Target sequence, a cyclic diguanosine monophosphate-binding protein from Oceanospirillales: MEDTRRFTRLPVTLNASLVFPDQTIDGEVHDLSLKGALMLCFSAAIPPDWRGHDGMLNLELNDGELALTMLVRIAHVEDHYTGLEFLEMGIDTISHLRRLVELNLGAEDVLQRELGMLWDNRN

Starting nanobody sequence: QVQLQESGGGLVQAGGSLRLSCAASGSISSISNMGWYRQAPGKQRELLASITNSGSTKYADSVKDRFTISRDNAKNTVYLQINSLKPEDTAVYYCNSVNFWGFRIEDNYWGQGTQVTVSS

Backbone model:
């Protein structure tokens, strides 16, 4: 049985850094959901053989006044774009992500209905 | 299919300026994020500037005071104004367009490049 509902996709432009034990890669997240992110890795491209490796993603909100941190796994790499799957995040991080989605949709009652219906944007 | 065509390159003296253009054509109903890259001989391709569909921009530190990316969505064209050019800016300049779905790249298009040569 396949779940046809999906989390709301949020086209964003957020400064971000992806941290590994020996290096940090700076960039910008261009697509975001509660399950993952698409990041443009500005300072260096992620090598394709790093698929499946884990790192820490830092997202900057409000011009750097708020940072969200989550454990992520590299799901795919294409040139300077890297798809990240969220593995772990705290309750505070989840709350801020939901609020970010709410603010960018511009309609809190619409957002509540979409979240309550388990959003499906494939159709 | 989307096709990208760069133009505006050429030979210019140090201190000069050029305006590069990247025109998108073909099945362009899904214009998304665009970027400018360059590659000098024997070097890795480097990302210089990006612009999102909504117009947000980001620049590499090495060029942020001299380069400006912009887009005209009505013309499906992205521009790179490159000022105060230095000999180390000599490279082939490429534009790139990506579309994504489910935080994966669906389409990744590259132009064929335009040569910029800066003489002293």
């Amino acid at each position: 049985m396949e779940d046809t509902r999906r989390f709301t996709r949020l086209p964003v432009t957020l400064n971000a850094s992806l941290v590994f034990p020996d290096q940090t890669i700076d960039g910008e997240v261009h697509d975001l959901s509660l399950k993952g992110a698409l990041m443009l890795c500005f300072s260096a491209a992620i090598p394709p053989d790093w698929r499946g490796h884990d790192g820490m993603l830092n997202l900057e909100l409000n011009d750097g006044e708020l940072a969200l941190t989550m454990l992520v796994r590299i799901a795919h790499v294409e040139d300077h774009y890297t798809g990240l799957e969220f593995l772990e995040m705290g309750i505070d991080t989840i709350s801020h992500l939901r609020r970010l989605v709410e603010l960018n949709l511009g309609a809190e009652d619409v957002l509540q209905r979409e979240l309550g219906m388990l959003w499906d944007n494939r159709n | 299919q989307v096709q990208l065509q760069e133009s505006g390159g050429g030979l210019v003296q140090a201190g000069g300026s050029l305006r590069l253009s990247c025109a998108a054509s073909g099945s362009i109903s899904s214009i998304s994020n665009m970027g400018w890259y360059r590659q000098a001989p024997g070097k890795q391709r480097e990302l210089l500037a990006s612009i999102t569909n909504s117009g947000s921009t980001k620049y590499a530190d090495s060029v942020k005071d001299r380069f400006t990316i912009s887009r005209d969505n009505a013309k499906n064209t992205v521009y790179l104004q490159i000022n105060s050019l230095k000999p180390e800016d000599t490279a082939v300049y490429y534009c790139n367009s990506v579309n994504f779905w489910g935080f994966r790249i669906e389409d990744n298009y590259w132009g064929q490049g335009t040569q910029v040569t800066v003489s002293s």

The nanobody's CDRs and part of its framework meet a site of strands and loops. It includes the target's nonpolar Leu38, Leu40 and Phe42, aromatic Tyr81, acidic Glu28, Asp31, Glu78 and Asp79, and polar Asn15, His30, His76 and His80. Residues are numbered sequentially along each chain, without an antibody numbering scheme.

Every structure here is predicted, and every outcome is computed from the modelled interface rather than measured. Each candidate is compared with its parent, the best design so far, and all substitutions are in the nanobody.

## Candidate 1

What happens with N33D in CDR1 and R104G in CDR3?

Prediction: The candidate ranks far lower and has no reliable pose. In the parent, Asn33 hydrogen-bonds to the target's His30, and Arg104 rests against its His76. Aspartate adds negative charge near an acidic surface, while glycine removes a side chain; either could be responsible.

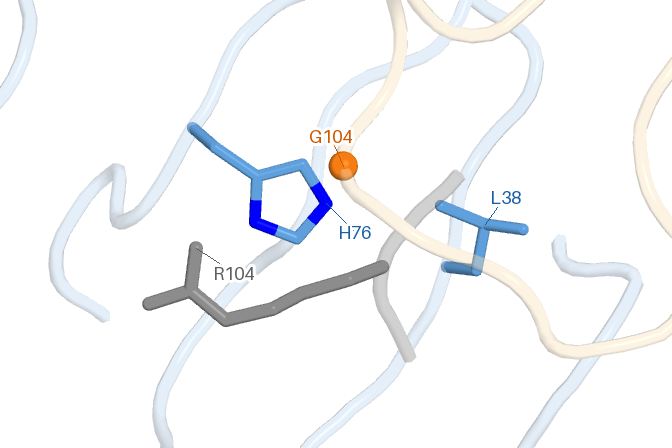
R104G, overlaid on the parent's pose near Leu38 and His76, with the old side chain gray, the new orange and target residues blue. In every panel, a dashed line is a polar contact in that particular model; the text goes by what most predictions agree on, which may be fewer bonds.

## Candidate 2

How do T52I and K58R, both in CDR2, fare?

Prediction: They score far below the parent, with no dependable placement. Thr52 normally touches the target's His30. Lys58 hydrogen-bonds to the target's Asn15 and lies along Gly27, Glu28 and Phe42. Arginine keeps the charge but has a broader tip that may fit poorly, although Ile52 could also be the cause.

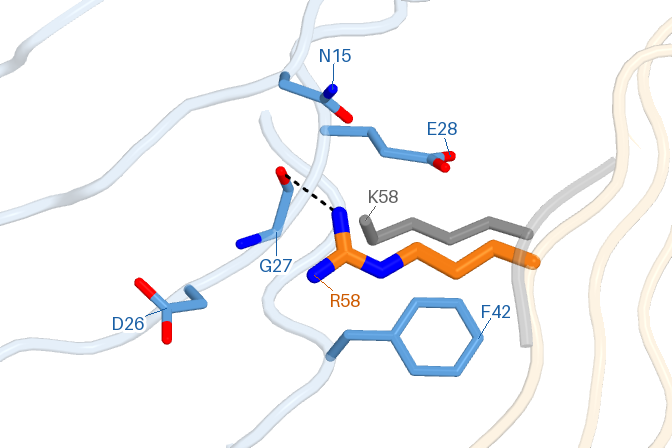
K58R beside the target's Asn15, Asp26, Glu28 and Phe42.

## Candidate 3

What does F100P do in CDR3?

Prediction: A much weaker binder is expected, and its position is uncertain. The parent's Phe100 covers the target's His30, Asp31 and Leu38. Proline restricts the backbone and lacks an amide hydrogen, so it may distort the loop as well as giving up the ring's contacts.

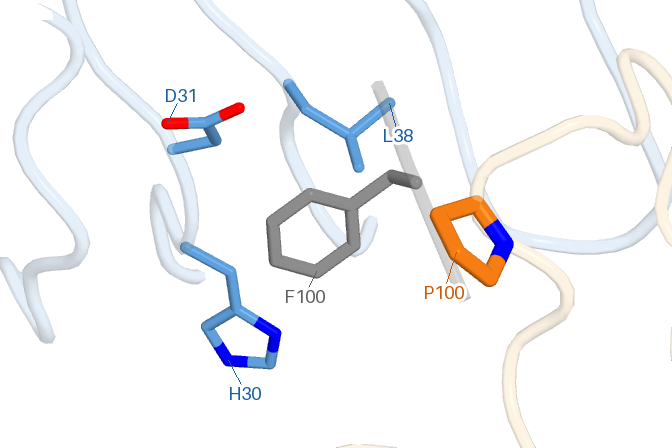
F100P, overlaid on the parent's pose, with the target's His30, Asp31 and Leu38.

## Candidate 4

What follows from I105T in CDR3?

Prediction: The candidate ranks lower. Ile105 sits against the target's Leu38, Glu78 and Tyr81, whereas threonine only grazes Glu78. Both side chains branch near the backbone, but threonine is shorter and carries a hydroxyl, which probably suits this partly nonpolar patch less well.

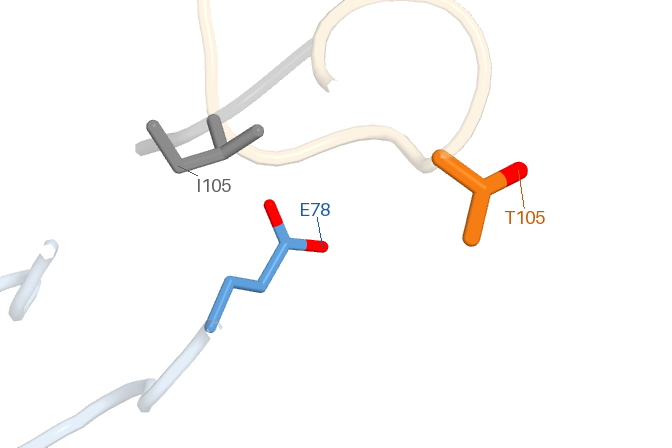
I105T near the target's Glu78, with the parent overlaid on the new pose.

## Candidate 5

What if S56T and K58L in CDR2 accompany R104P and I105L in CDR3?

Prediction: The combination scores far below the parent, and no convincing complex emerges. The parent's Ser56 touches the target's Thr13. Leucine at 58 cannot hydrogen-bond to the target's Asn15, while Pro104 and Leu105 may reshape the loop beside its His76 and Tyr81. Their effects cannot be separated.

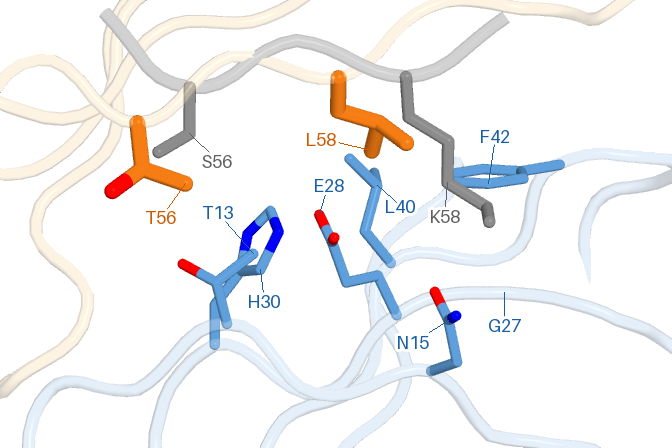
K58L and S56T near the target's Thr13, Asn15, Glu28 and Phe42.

## Candidate 6

How does R104L in CDR3 compare?

Prediction: It is expected to be a weaker binder. Arg104 leans on the target's His76, but leucine makes no lasting contact. Arginine's reach may matter, as may its positive charge near an acidic site.

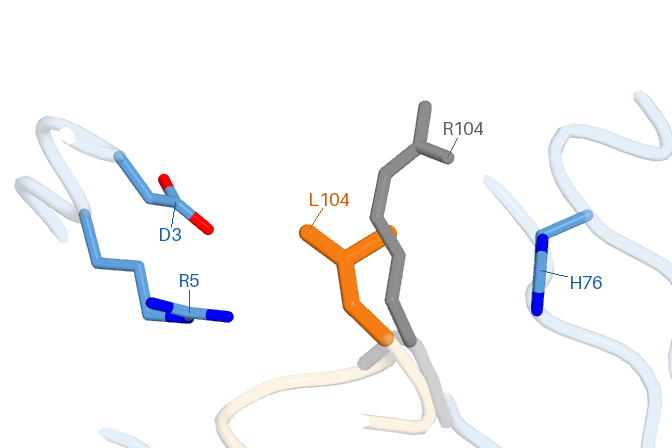
R104L with the target's Asp3, Arg5 and His76.

## Candidate 7

Where do S50Y and S56D in CDR2 leave the design?

Prediction: It ranks far lower, without a trustworthy pose. The parent's Ser50 and Ser56 meet the target's Phe42 and Thr13, respectively. Tyrosine might crowd the first spot, or aspartate might be repelled by the target's Glu28.

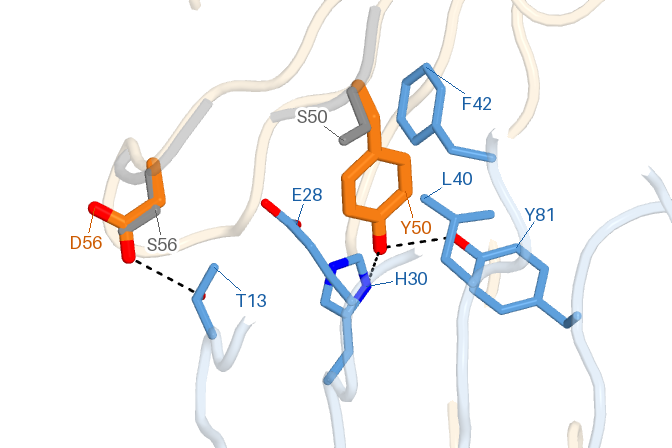
S50Y and S56D near the target's Thr13, Glu28 and Phe42.

## Candidate 8

What comes of N33D in CDR1 with F100I, F103L and I105V in CDR3?

Prediction: Modelled binding is much weaker, and the arrangement is unresolved. The parent's Phe103 lies across the target's Lys35 through Leu38, the last of which Phe100 and Ile105 also touch. All three side chains shrink while the His30 partner at position 33 gains a charge, so no single cause stands out.

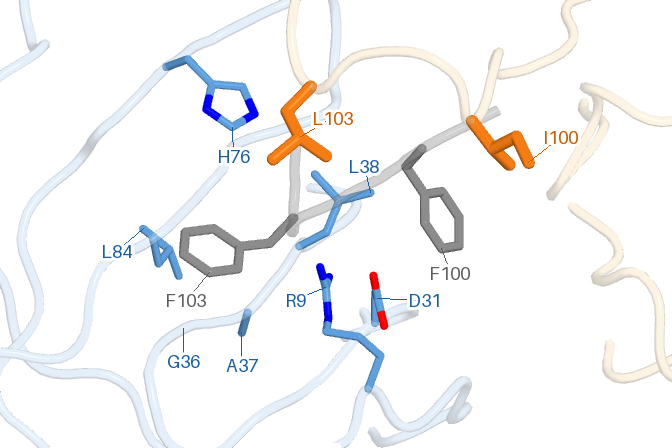
F103L and F100I, overlaid on the parent's pose, near the target's Asp31, Gly36, Ala37 and Leu38.

## Candidate 9

What does F100V do in CDR3?

Prediction: The candidate ranks higher and becomes the parent. Valine keeps contact with the target's Asp31 and Leu38 but lets go of His30, so the ring is dispensable. A compact nonpolar side chain may let the loop settle better, without proline's backbone restriction. In this design, the backbone of Phe103 hydrogen-bonds to the target's Asp31 and His76.

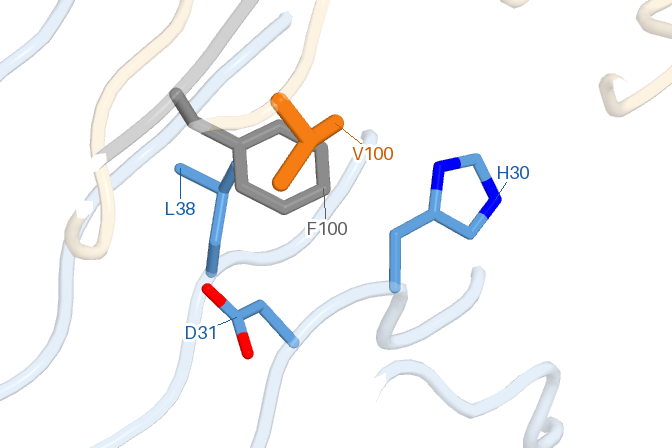
F100V beside the target's His30, Asp31 and Leu38.

## Candidate 10

How does K58L in CDR2 fare alongside V98D, F103Q and R104G in CDR3?

Prediction: The set scores far below the parent and cannot be placed reliably. Val98 normally rests on the target's Tyr81, where aspartate would bring a charge against an aromatic ring. The candidate also gives up Lys58's hydrogen-bonding tip, Phe103's ring and Arg104's side chain, so the cause remains open.

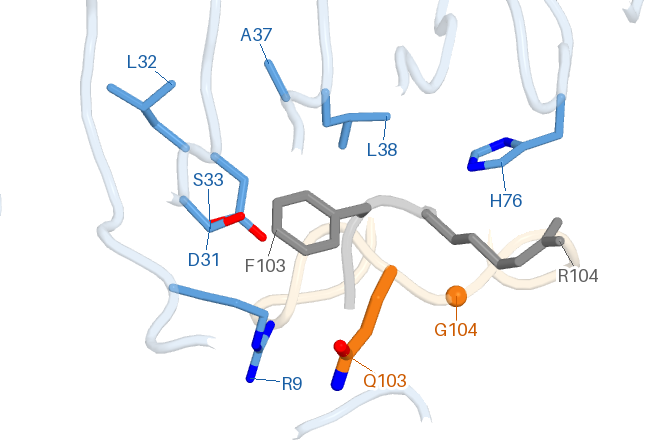
F103Q and R104G, overlaid on the parent's pose, near the target's Asp31, Ala37 and His76.

## Candidate 11

What happens when G102F joins R104L in CDR3?

Prediction: The candidate ranks far lower. Gly102 only brushes the target's Arg9 and Asp31, while Phe102 presses against Arg9 and hydrogen-bonds to it through the backbone. Val100 also reaches the target's Tyr81. However, Leu104 scarcely meets His76, Ser50 leaves Phe42, and Lys58 loses its bond to Asn15. The local gains appear to come at the expense of the wider fit.

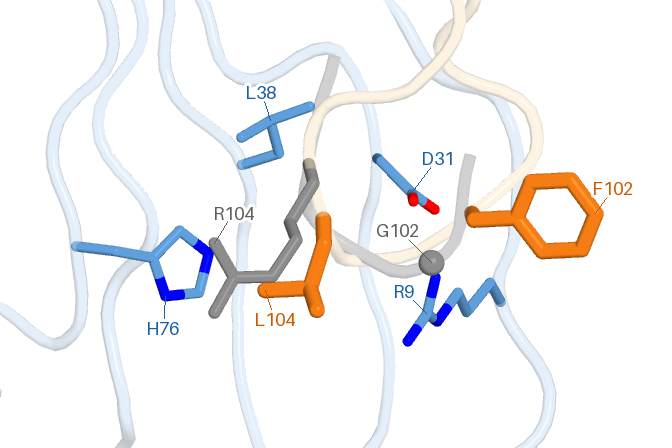
G102F and R104L with the target's Arg9, Asp31 and His76.

## Candidate 12

What about S56R and Y59F in CDR2, plus G102A and R104V in CDR3?

Prediction: A much weaker binder is expected, with no credible pose. The parent's Tyr59 and Gly102 make only glancing contacts. Bulky Arg56 near the target's Thr13, short Val104 near its His76, or lost flexibility at 102 could each contribute.

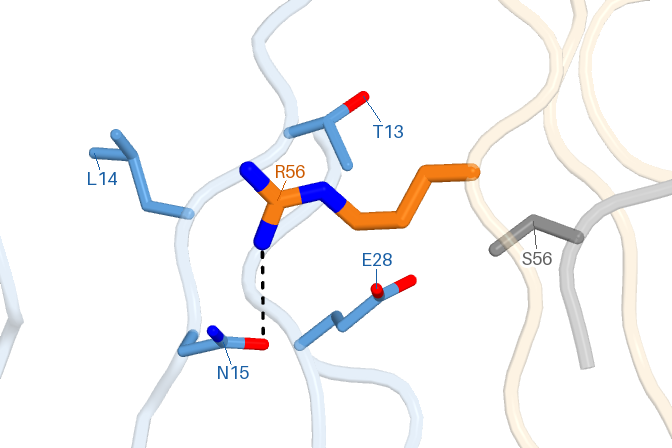
S56R beside the target's Thr13, Asn15 and Glu28.

## Candidate 13

What is the effect of K58Y in CDR2?

Prediction: It scores far below the parent, leaving the pose in doubt. This lone substitution shows that position 58 is sensitive. Lysine's slender chain can run past the target's Phe42 and Glu28 to deliver a charged amine to Asn15, something a rigid, neutral ring probably cannot reproduce.

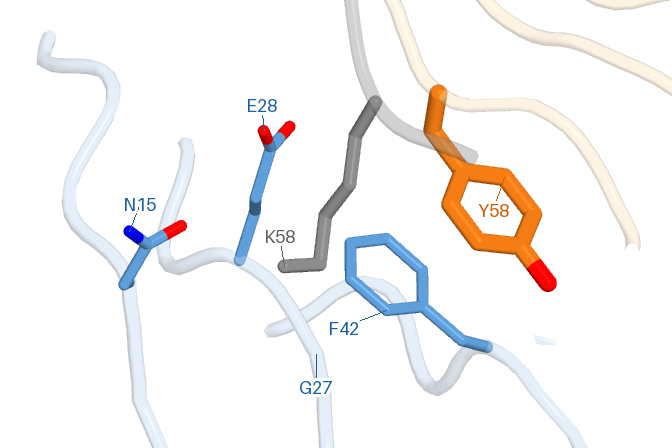
K58Y among the target's Asn15, Gly27, Glu28 and Phe42.

## Candidate 14

How do I31D in CDR1 and F103G in CDR3 compare with the parent?

Prediction: The pair ranks higher and is carried forward. The nanobody's position 31 has no persistent contact before or after. Gly103 gives up the ring's contacts with the target's Ser33, Gly36 and Ala37, yet keeps the backbone hydrogen bonds to its Asp31 and His76. The backbone may be what counts here, though the gain cannot be assigned to either substitution.

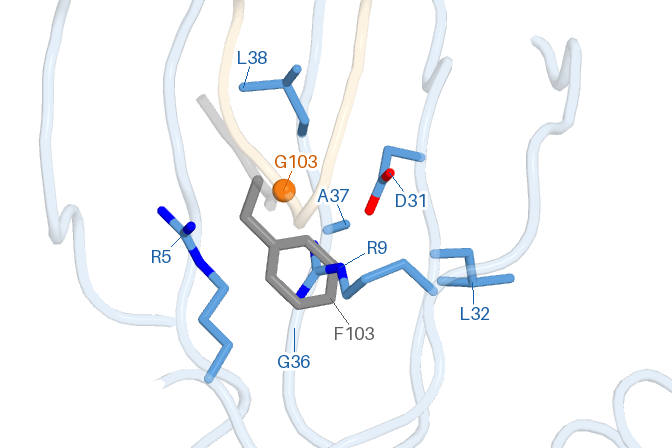
F103G near the target's Asp31, Gly36, Ala37 and Leu38.

## Candidate 15

What follows from V100F and G103F in CDR3?

Prediction: The candidate ranks far lower. The restored rings regain the target's His30 and its Ser33, Gly36 and Ala37 patch, and contacts elsewhere return, including Asn33's bond to His30. But position 103 loses its backbone bonds to the target's Asp31 and His76, and Ser50 leaves Phe42. Together, the rings may hold the loop out of hydrogen-bonding position.

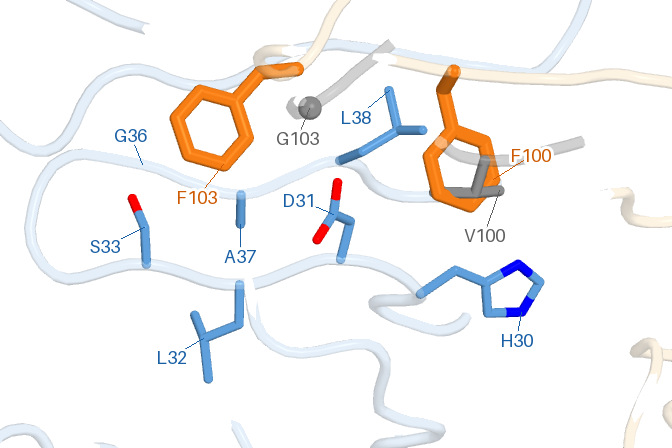
G103F and V100F with the target's His30, Asp31, Gly36 and Leu38.

## Candidate 16

What results from S32A in CDR1, S54G in CDR2, and W101R and I105V in CDR3?

Prediction: The candidate scores above the parent and replaces it. Positions 32 and 54 make no consistent contact, and Arg101 drops tryptophan's faint touch on the target's Asp31. Val105 preserves isoleucine's contacts with the target's Glu78 and Tyr81.

In the framework, Arg45 gains a backbone hydrogen bond to the target's His80, Glu46 meets its Ser43, and Leu47 bonds to Ser43 backbone to backbone. Ser50 loses the target's Phe42, and Gly103 its bond to His76. A shift in seating may explain the gain, but no one substitution can be credited.

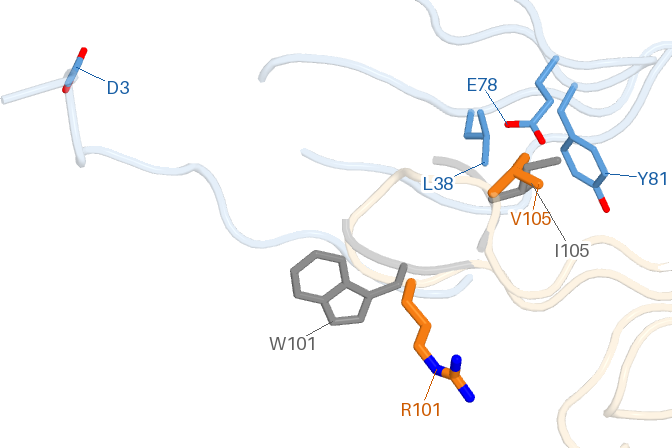
I105V and W101R with the target's Leu38, Glu78 and Tyr81.

## The final design

Candidate 16 is the best overall, carrying I31D, S32A, S54G, F100V, W101R, F103G and I105V. It ranks far above the start, and its interface is predicted with confidence.

Final sequence: QVQLQESGGGLVQAGGSLRLSCAASGSISSDANMGWYRQAPGKQRELLASITNGGSTKYADSVKDRFTISRDNAKNTVYLQINSLKPEDTAVYYCNSVNVRGGRVEDNYWGQGTQVTVSS

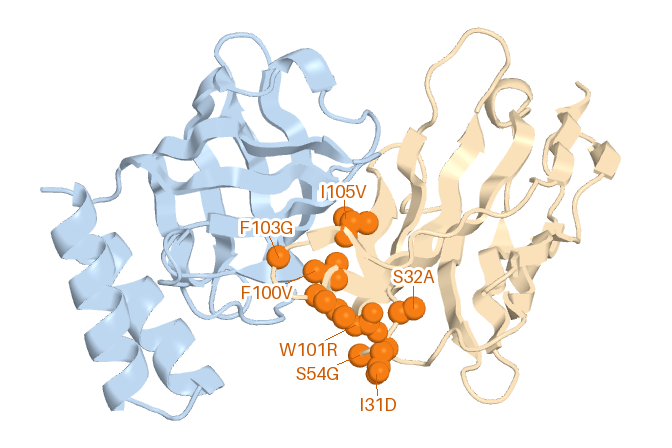
The final complex, with the target pale blue, the nanobody pale orange and side chains that differ from the start as orange spheres.

The predictions favor compact nonpolar CDR3 side chains: valines at 98, 100 and 105 against the target's Tyr81, with Val100 also meeting its Asp31 and Leu38. Position 103 needs no side chain to keep a backbone bond to the target's Asp31. They also favor lysine at 58, which in the final model hydrogen-bonds to the target's Asn15 and forms a salt bridge with its Asp26.

Polar anchors come from Asn108, bonding to the target's Glu78 and Asp79, and Trp110, bonding to Asp79. Framework residues Tyr37 and Arg45 through Leu47 cover the target's Leu40, Phe42, Ser43 and His80. These nanobody positions are never varied, so only their modelled contacts support keeping them.

The predictions argue against tyrosine at 58, proline at 100, leucine in place of Arg104, threonine at 105, and phenylalanines at both 100 and 103. They favor a close fit with well-placed hydrogen bonds over added bulk.